The target is a DUF6957 domain-containing protein from Pseudomonas.

Target sequence: MELLRIAEMTSLTGEPTAGATTSSAQAIEEKLSRTTKPHCIVLAWVVVDVQGADHLVPTGSHLLPIVMYSHHVVSHSSGQLAQGETVLTGFATYYDPRGIFETADAIYILLHHGFRKTAHIDTVRAAR

Starting nanobody, numbered sequentially along the chain: EVQLLESGGGEVQPGGSLRLSCAASGFTFSDYEMSWYRQAPGKQREWVSTILPNGFTFYAESVKGRFTISRDNAKNTLYLQMSSLRAEDTAVYYCARKSIAYSGGGGSRSHVWGQGTLVTVKP

All structures and binding effects described here are predicted by computation, and none is measured in a laboratory.

Step 1. What happens on changing the binder's glutamate 33 to leucine, in CDR1? The starting design has no reliably placed complex with the target, so the glutamate has no assignable partners.

Prediction: The variant is a poorer predicted binder, and the starting design remains the parent sequence. The swap replaces a negative charge with a hydrophobic side chain, but the placement stays uncertain, so no contact explains the decline.

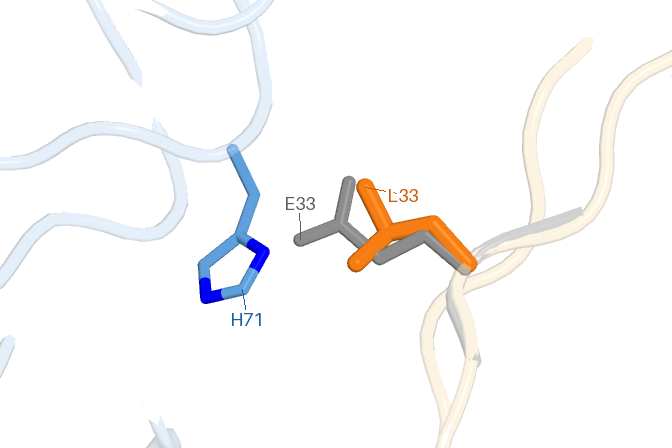
Glutamate 33 to leucine near target His71, with the old binder laid onto the new pose, the old side chain in gray, the new one in orange and the target in blue. Throughout, dashed lines are the polar contacts of just the one model drawn; the discussion ignores those that don't recur across predictions.

Step 2. In the binder's CDR3, what is the effect of lysine 98 to leucine? What the lysine touches in the parent sequence is likewise unknown.

Prediction: Predicted binding is weaker, and Lys98 stays. Leucine lacks the charged amino group that lets lysine donate hydrogen bonds, although without a dependable pose the loss cannot be traced to any target residue.

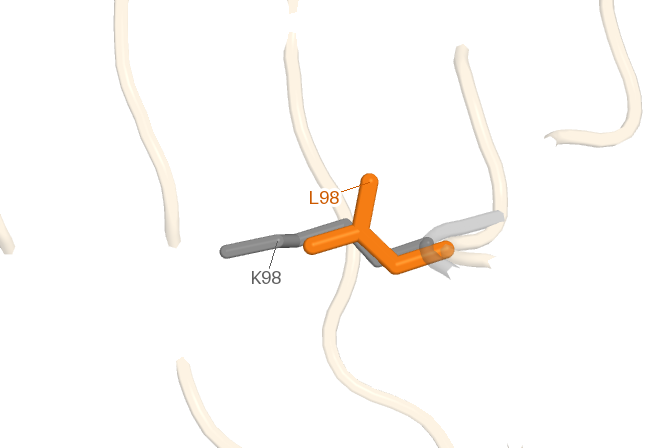
Lysine 98 to leucine, with the old binder laid onto the new pose and no target residue near enough to draw.

Step 3. How does the design fare with isoleucine 100 to arginine? This CDR3 isoleucine has no established contacts either.

Prediction: It is inferior by the score, and the swap is dropped. The complex is still poorly defined. A long, charged side chain may suit this position less than a compact hydrophobic one, but that inference rests on chemistry alone.

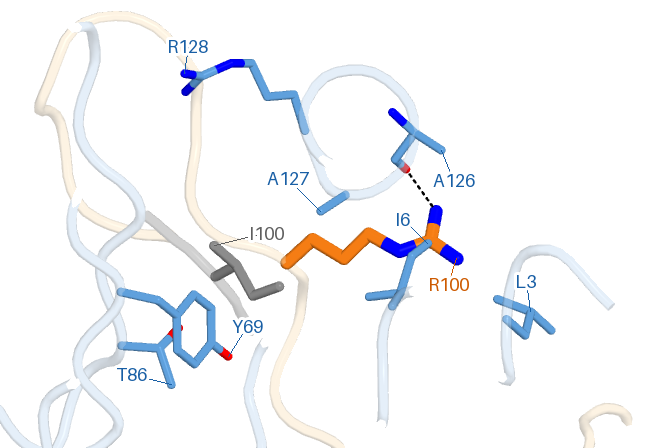
Isoleucine 100 to arginine, with target residues including Leu3, Ile6, Tyr69, Thr86 and Arg128.

Step 4. What follows from phenylalanine 58 to histidine, in the binder's CDR2? The phenyl ring cannot be located on the target with any confidence.

Prediction: The result is a poorer predicted binder, so Phe58 is retained. Histidine offers a smaller, more polar ring, and the model gives no trustworthy account of where it sits.

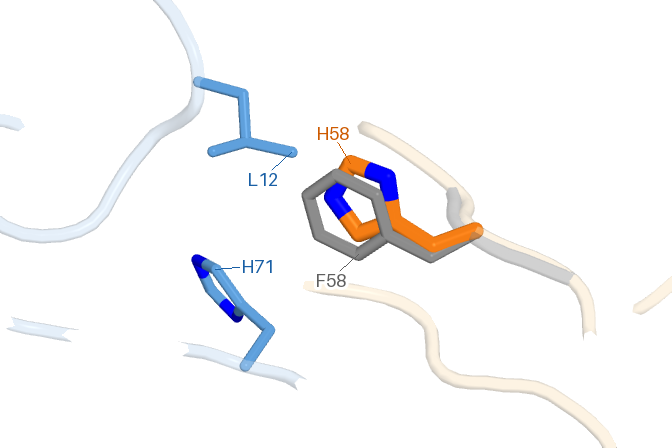
Phenylalanine 58 to histidine, with target Leu12 and His71 and the old binder laid onto the new pose.

Step 5. Back in CDR1, where the acidic side chain has no known partner, what does glutamate 33 to tyrosine do?

Prediction: Predicted binding is weaker than for the parent sequence, which is kept. The pose remains unresolved. Like leucine, tyrosine removes the negative charge, which tentatively suggests that the charge has some value here.

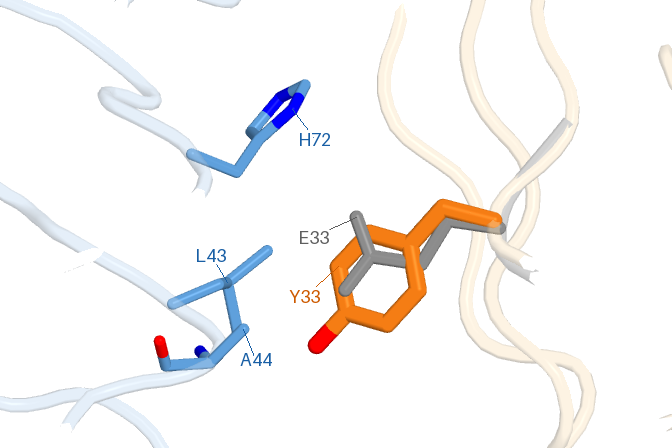
Glutamate 33 to tyrosine, with target Leu43, Ala44 and His72 and the old binder overlaid on the new pose.

Step 6. How does histidine 111 to arginine compare with the parent sequence? This binder residue lies toward the end of CDR3, and its contacts are undetermined.

Prediction: The variant is inferior by the score and is set aside. Arginine adds length and a firm positive charge, but the binder still has no settled position from which to read a cause.

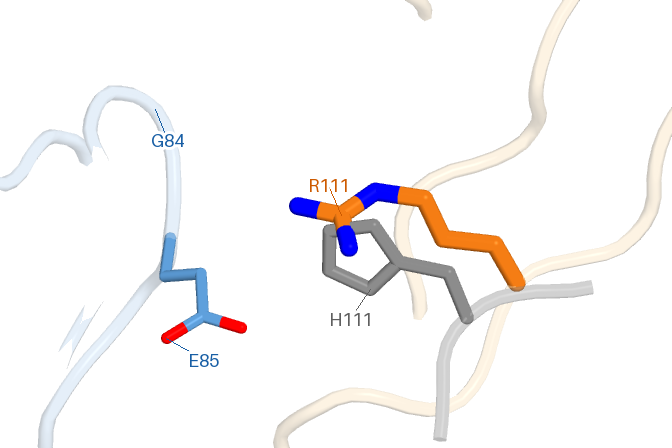
Histidine 111 to arginine, with target Gly84 and Glu85.

Step 7. What if the charge in CDR1 is reversed, by glutamate 33 to arginine? The glutamate's place on the target is as uncertain as before.

Prediction: This is a poorer predicted binder, and the parent sequence is unchanged. No reliable contacts emerge. Aliphatic, aromatic and positively charged replacements all fall below glutamate, a pattern consistent with a preference for an acid at position 33.

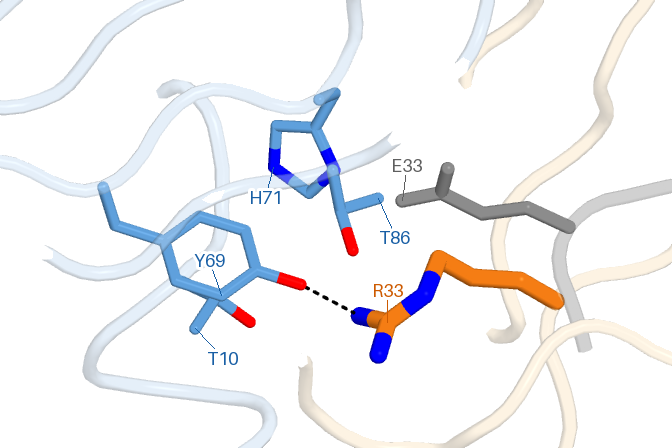
Glutamate 33 to arginine, with target Thr10, Tyr69, His71 and Thr86.

Step 8. What if the same side chain is shortened, by glutamate 33 to aspartate? Again there are no dependable glutamate contacts to start from.

Prediction: Predicted binding is far stronger, and the variant becomes the parent sequence. The binder now takes a well-defined position, with its Asp33 lying against target His71 and hydrogen bonding to it. Aspartate keeps the carboxylate but holds it one methylene closer to the backbone, with less freedom to move. Both chemistry and reach probably matter: leucine, tyrosine and arginine lack the carboxylate, while glutamate may carry it too far out to meet the histidine in this arrangement.

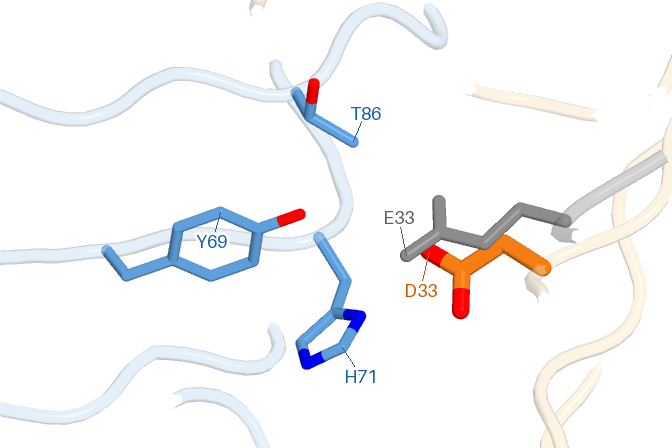
Glutamate 33 to aspartate, with target Tyr69, His71 and Thr86.

Step 9. With Asp33 in place, what comes of glycine 105 to alanine? This CDR3 glycine only grazes target Gln80, Leu81 and Glu85.

Prediction: The two designs are about level by the score, and the parent sequence keeps Gly105. The alanine makes only a faint contact with target Gln80. The position seems to lie at the rim of the interface, where an added methyl group has little to gain or disturb.

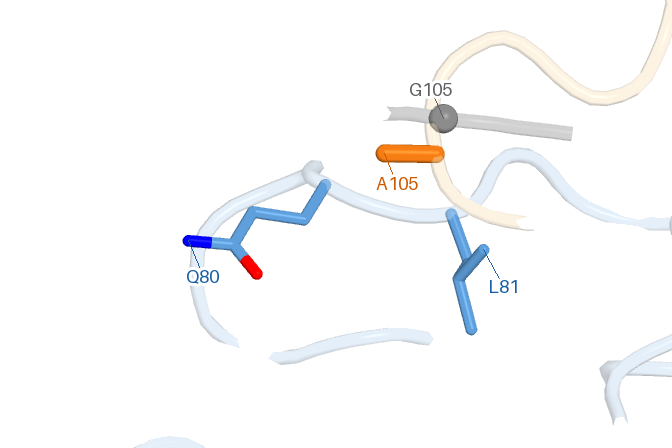
Glycine 105 to alanine, with target Gln80 and Leu81.

Step 10. The binder's Phe58 now rests against target Leu43 and His72. What is the effect of phenylalanine 58 to leucine?

Prediction: Predicted binding is weaker, and the swap is not carried forward. Leu58 still meets target His72 but no longer packs against Leu43, and elsewhere the binder's Ile100 loses its contact with target Ile6. Hydrophobic character alone appears insufficient. A broad, flat ring can probably span these target side chains in a way that the shorter, branched leucine cannot.

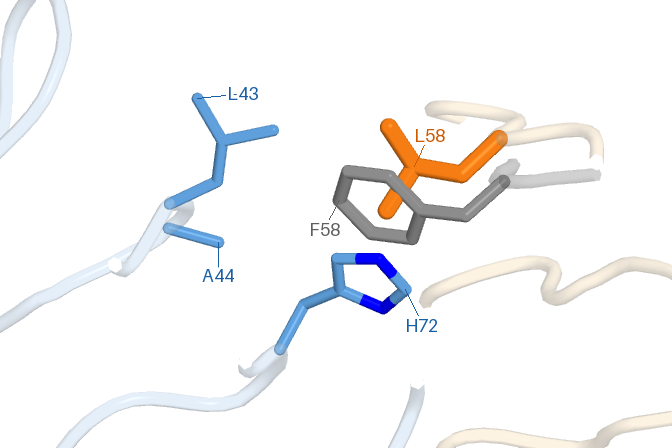
Phenylalanine 58 to leucine, with target Leu43, Ala44 and His72.

Step 11. In CDR3, the binder's Ala101 sits against target Ala127. How does the design respond to alanine 101 to valine?

Prediction: It is a better predicted binder, and Val101 joins Asp33 in the parent sequence. The binder shifts on the target. Val101 lies against target Leu81 and Glu85, and its backbone hydrogen bonds to the backbones of target Thr86 and Leu88.

Its neighbours adjust too. The binder's Lys98 gains contact with target Glu85 and a hydrogen bond to Thr86. The binder's Ile100 now packs against target Tyr69, while giving up a backbone hydrogen bond to that residue and its contact with target Ile6. Valine branches at its beta carbon and favors an extended backbone, so it plausibly helps CDR3 pair with the target strand that carries Thr86 and Leu88. The gain may reflect this whole rearrangement as much as the added side-chain surface.

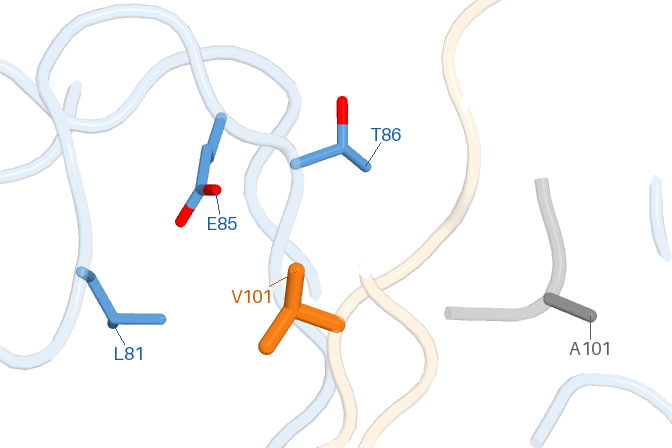
Alanine 101 to valine, with target Leu81, Glu85 and Thr86 and the old binder laid onto the new pose.

Step 12. In the shifted complex, the binder's Phe58 touches target Leu43, Ala44 and His72. What does phenylalanine 58 to methionine do?

Prediction: The variant is far inferior by the score, and Phe58 stays. Met58 keeps only the contact with target His72, and a new contact between binder Leu52 and target Leu12 does not compensate. Methionine is long and nonpolar, but it is also narrow and flexible, which likely makes it a poor substitute for a rigid ring. The contacts do not explain why this drop is larger than that for leucine, which is compared with a different parent sequence.

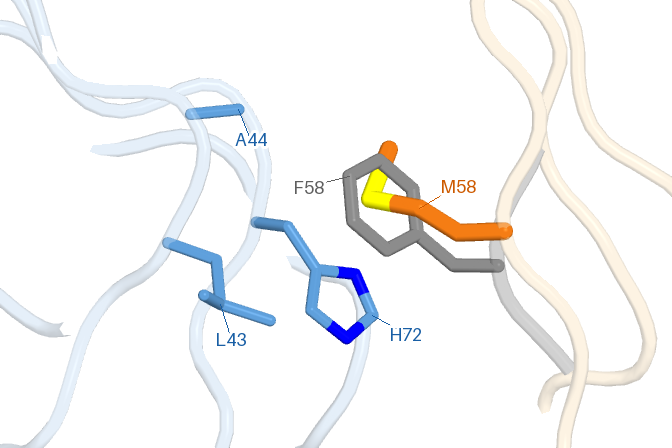
Phenylalanine 58 to methionine, with target Leu43, Ala44 and His72.

Step 13. The binder's Lys98 hydrogen bonds to target Thr86 and to the backbone of target Gly84, and lies along Glu85. What happens with lysine 98 to tyrosine?

Prediction: Predicted binding is far weaker, so the lysine is kept. Tyr98 presses against target Thr86 without reproducing the hydrogen bonds, and the binder's Ile100 loses contact with target Leu88. Lysine's slender chain probably delivers its amino group to oxygen atoms that a bulky, stiff ring cannot engage in the same way. Leucine in step 2 also lacks that group, although its uncertain pose makes it weaker evidence.

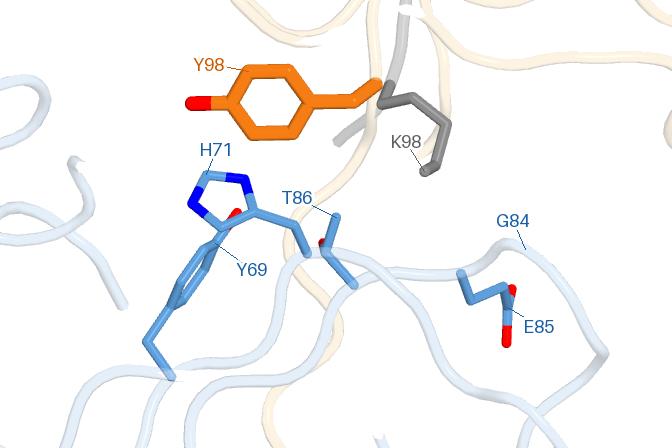
Lysine 98 to tyrosine, with target Tyr69, His71, Gly84, Glu85 and Thr86.

Step 14. What is the outcome of phenylalanine 58 to tyrosine? The swap adds a hydroxyl to the binder ring that contacts target Leu43, Ala44 and His72.

Prediction: The variant is a poorer predicted binder, and the parent sequence stands. Tyr58 holds on to target Leu43 and His72 but loses Ala44, while the binder's Phe56 comes away from target Leu12. The hydroxyl may need room or a polar partner that this patch does not offer. Together with histidine, leucine and methionine, this suggests a site that favors both the shape and the nonpolar character of a plain phenyl ring.

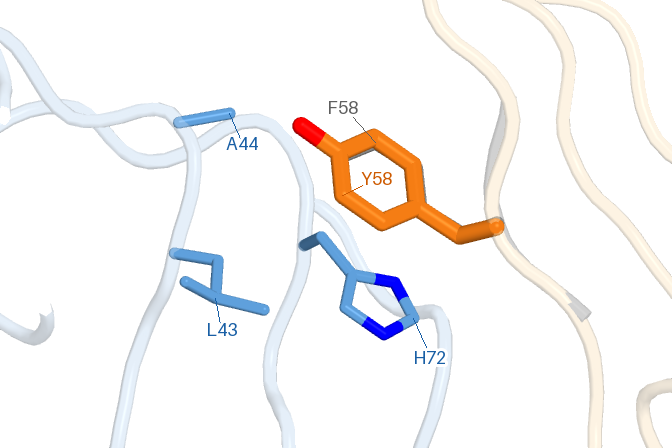
Phenylalanine 58 to tyrosine, with target Leu43, Ala44 and His72.

Step 15. The binder's Ile100 lies against target Tyr69, Leu88 and Ala127. What is the outcome of isoleucine 100 to valine?

Prediction: The variant is superior by the score and becomes the parent sequence. Val100 keeps target Tyr69 and Leu88, gives up Ala127, and adds Thr86, Val87 and Arg128. Valine is one carbon smaller but still hydrophobic and beta-branched, so it may let CDR3 settle closer to the target strand. A preference for a compact nonpolar residue would also fit the decline with arginine in step 3.

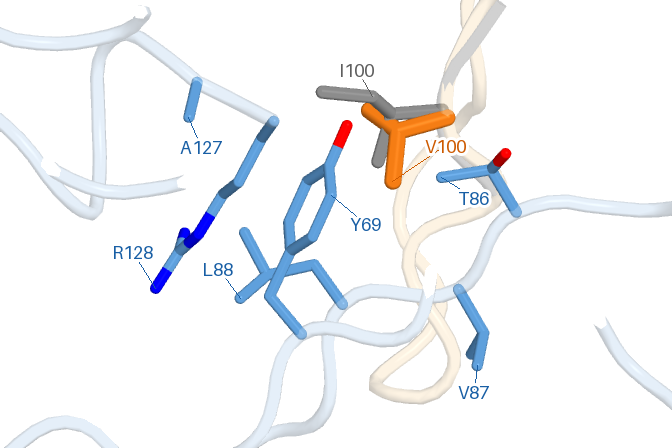
Isoleucine 100 to valine, with target Tyr69, Thr86, Val87, Leu88, Ala127 and Arg128.

The best design overall carries glutamate 33 to aspartate, isoleucine 100 to valine and alanine 101 to valine. It is a far better predicted binder than the starting nanobody, and its interface is modelled with confidence.

Final sequence: EVQLLESGGGEVQPGGSLRLSCAASGFTFSDYDMSWYRQAPGKQREWVSTILPNGFTFYAESVKGRFTISRDNAKNTLYLQMSSLRAEDTAVYYCARKSVVYSGGGGSRSHVWGQGTLVTVKP

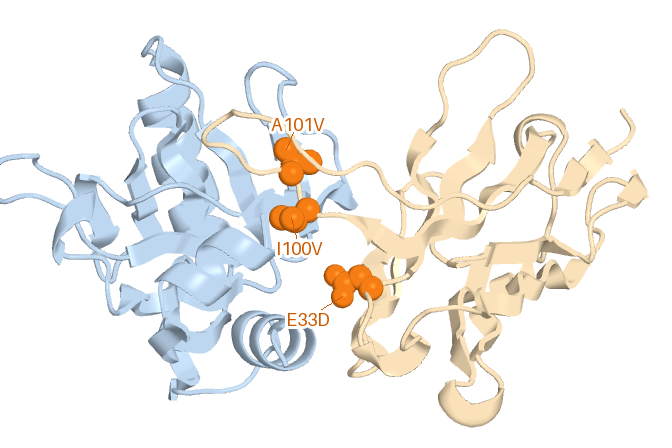
The whole final complex, with the target in pale blue, the binder in pale orange and the side chains that differ from the start as orange spheres.

Against this target, the predictions favor a CDR3 that pairs backbone to backbone with the strand running from Gly84 to Leu88. The binder's Val101 bonds in this way to target Thr86 and Leu88, and its Ser103 to Leu88. Compact, beta-branched hydrophobic residues are favored at binder positions 100 and 101. Around them, the predictions favor a short acid at 33 to meet target His71, and a plain phenyl ring at 58 to cover target Leu43, Ala44 and His72. At 98 they favor lysine, which in the final model hydrogen bonds to target Thr86 and to the backbones of His71 and Gly84.

Other binder residues complete the modelled interface, though no swap tests their importance. Framework Trp47 lies against target His72, Gln83 and Gly84, while Leu52 meets target His71 and Phe56 meets target Leu12. In CDR3, Tyr102 contacts target Leu88 and Thr89 and hydrogen bonds to Arg128, Ser103 bonds to target Tyr108, and Arg109 bonds to the backbone of target Arg128.

Binder position 105 accepts glycine or alanine about equally. The predictions disfavor longer or non-acidic side chains at 33, leucine or tyrosine at 98, arginine at 100 or 111, and aliphatic or more polar substitutes for phenylalanine at 58, even one as similar as tyrosine.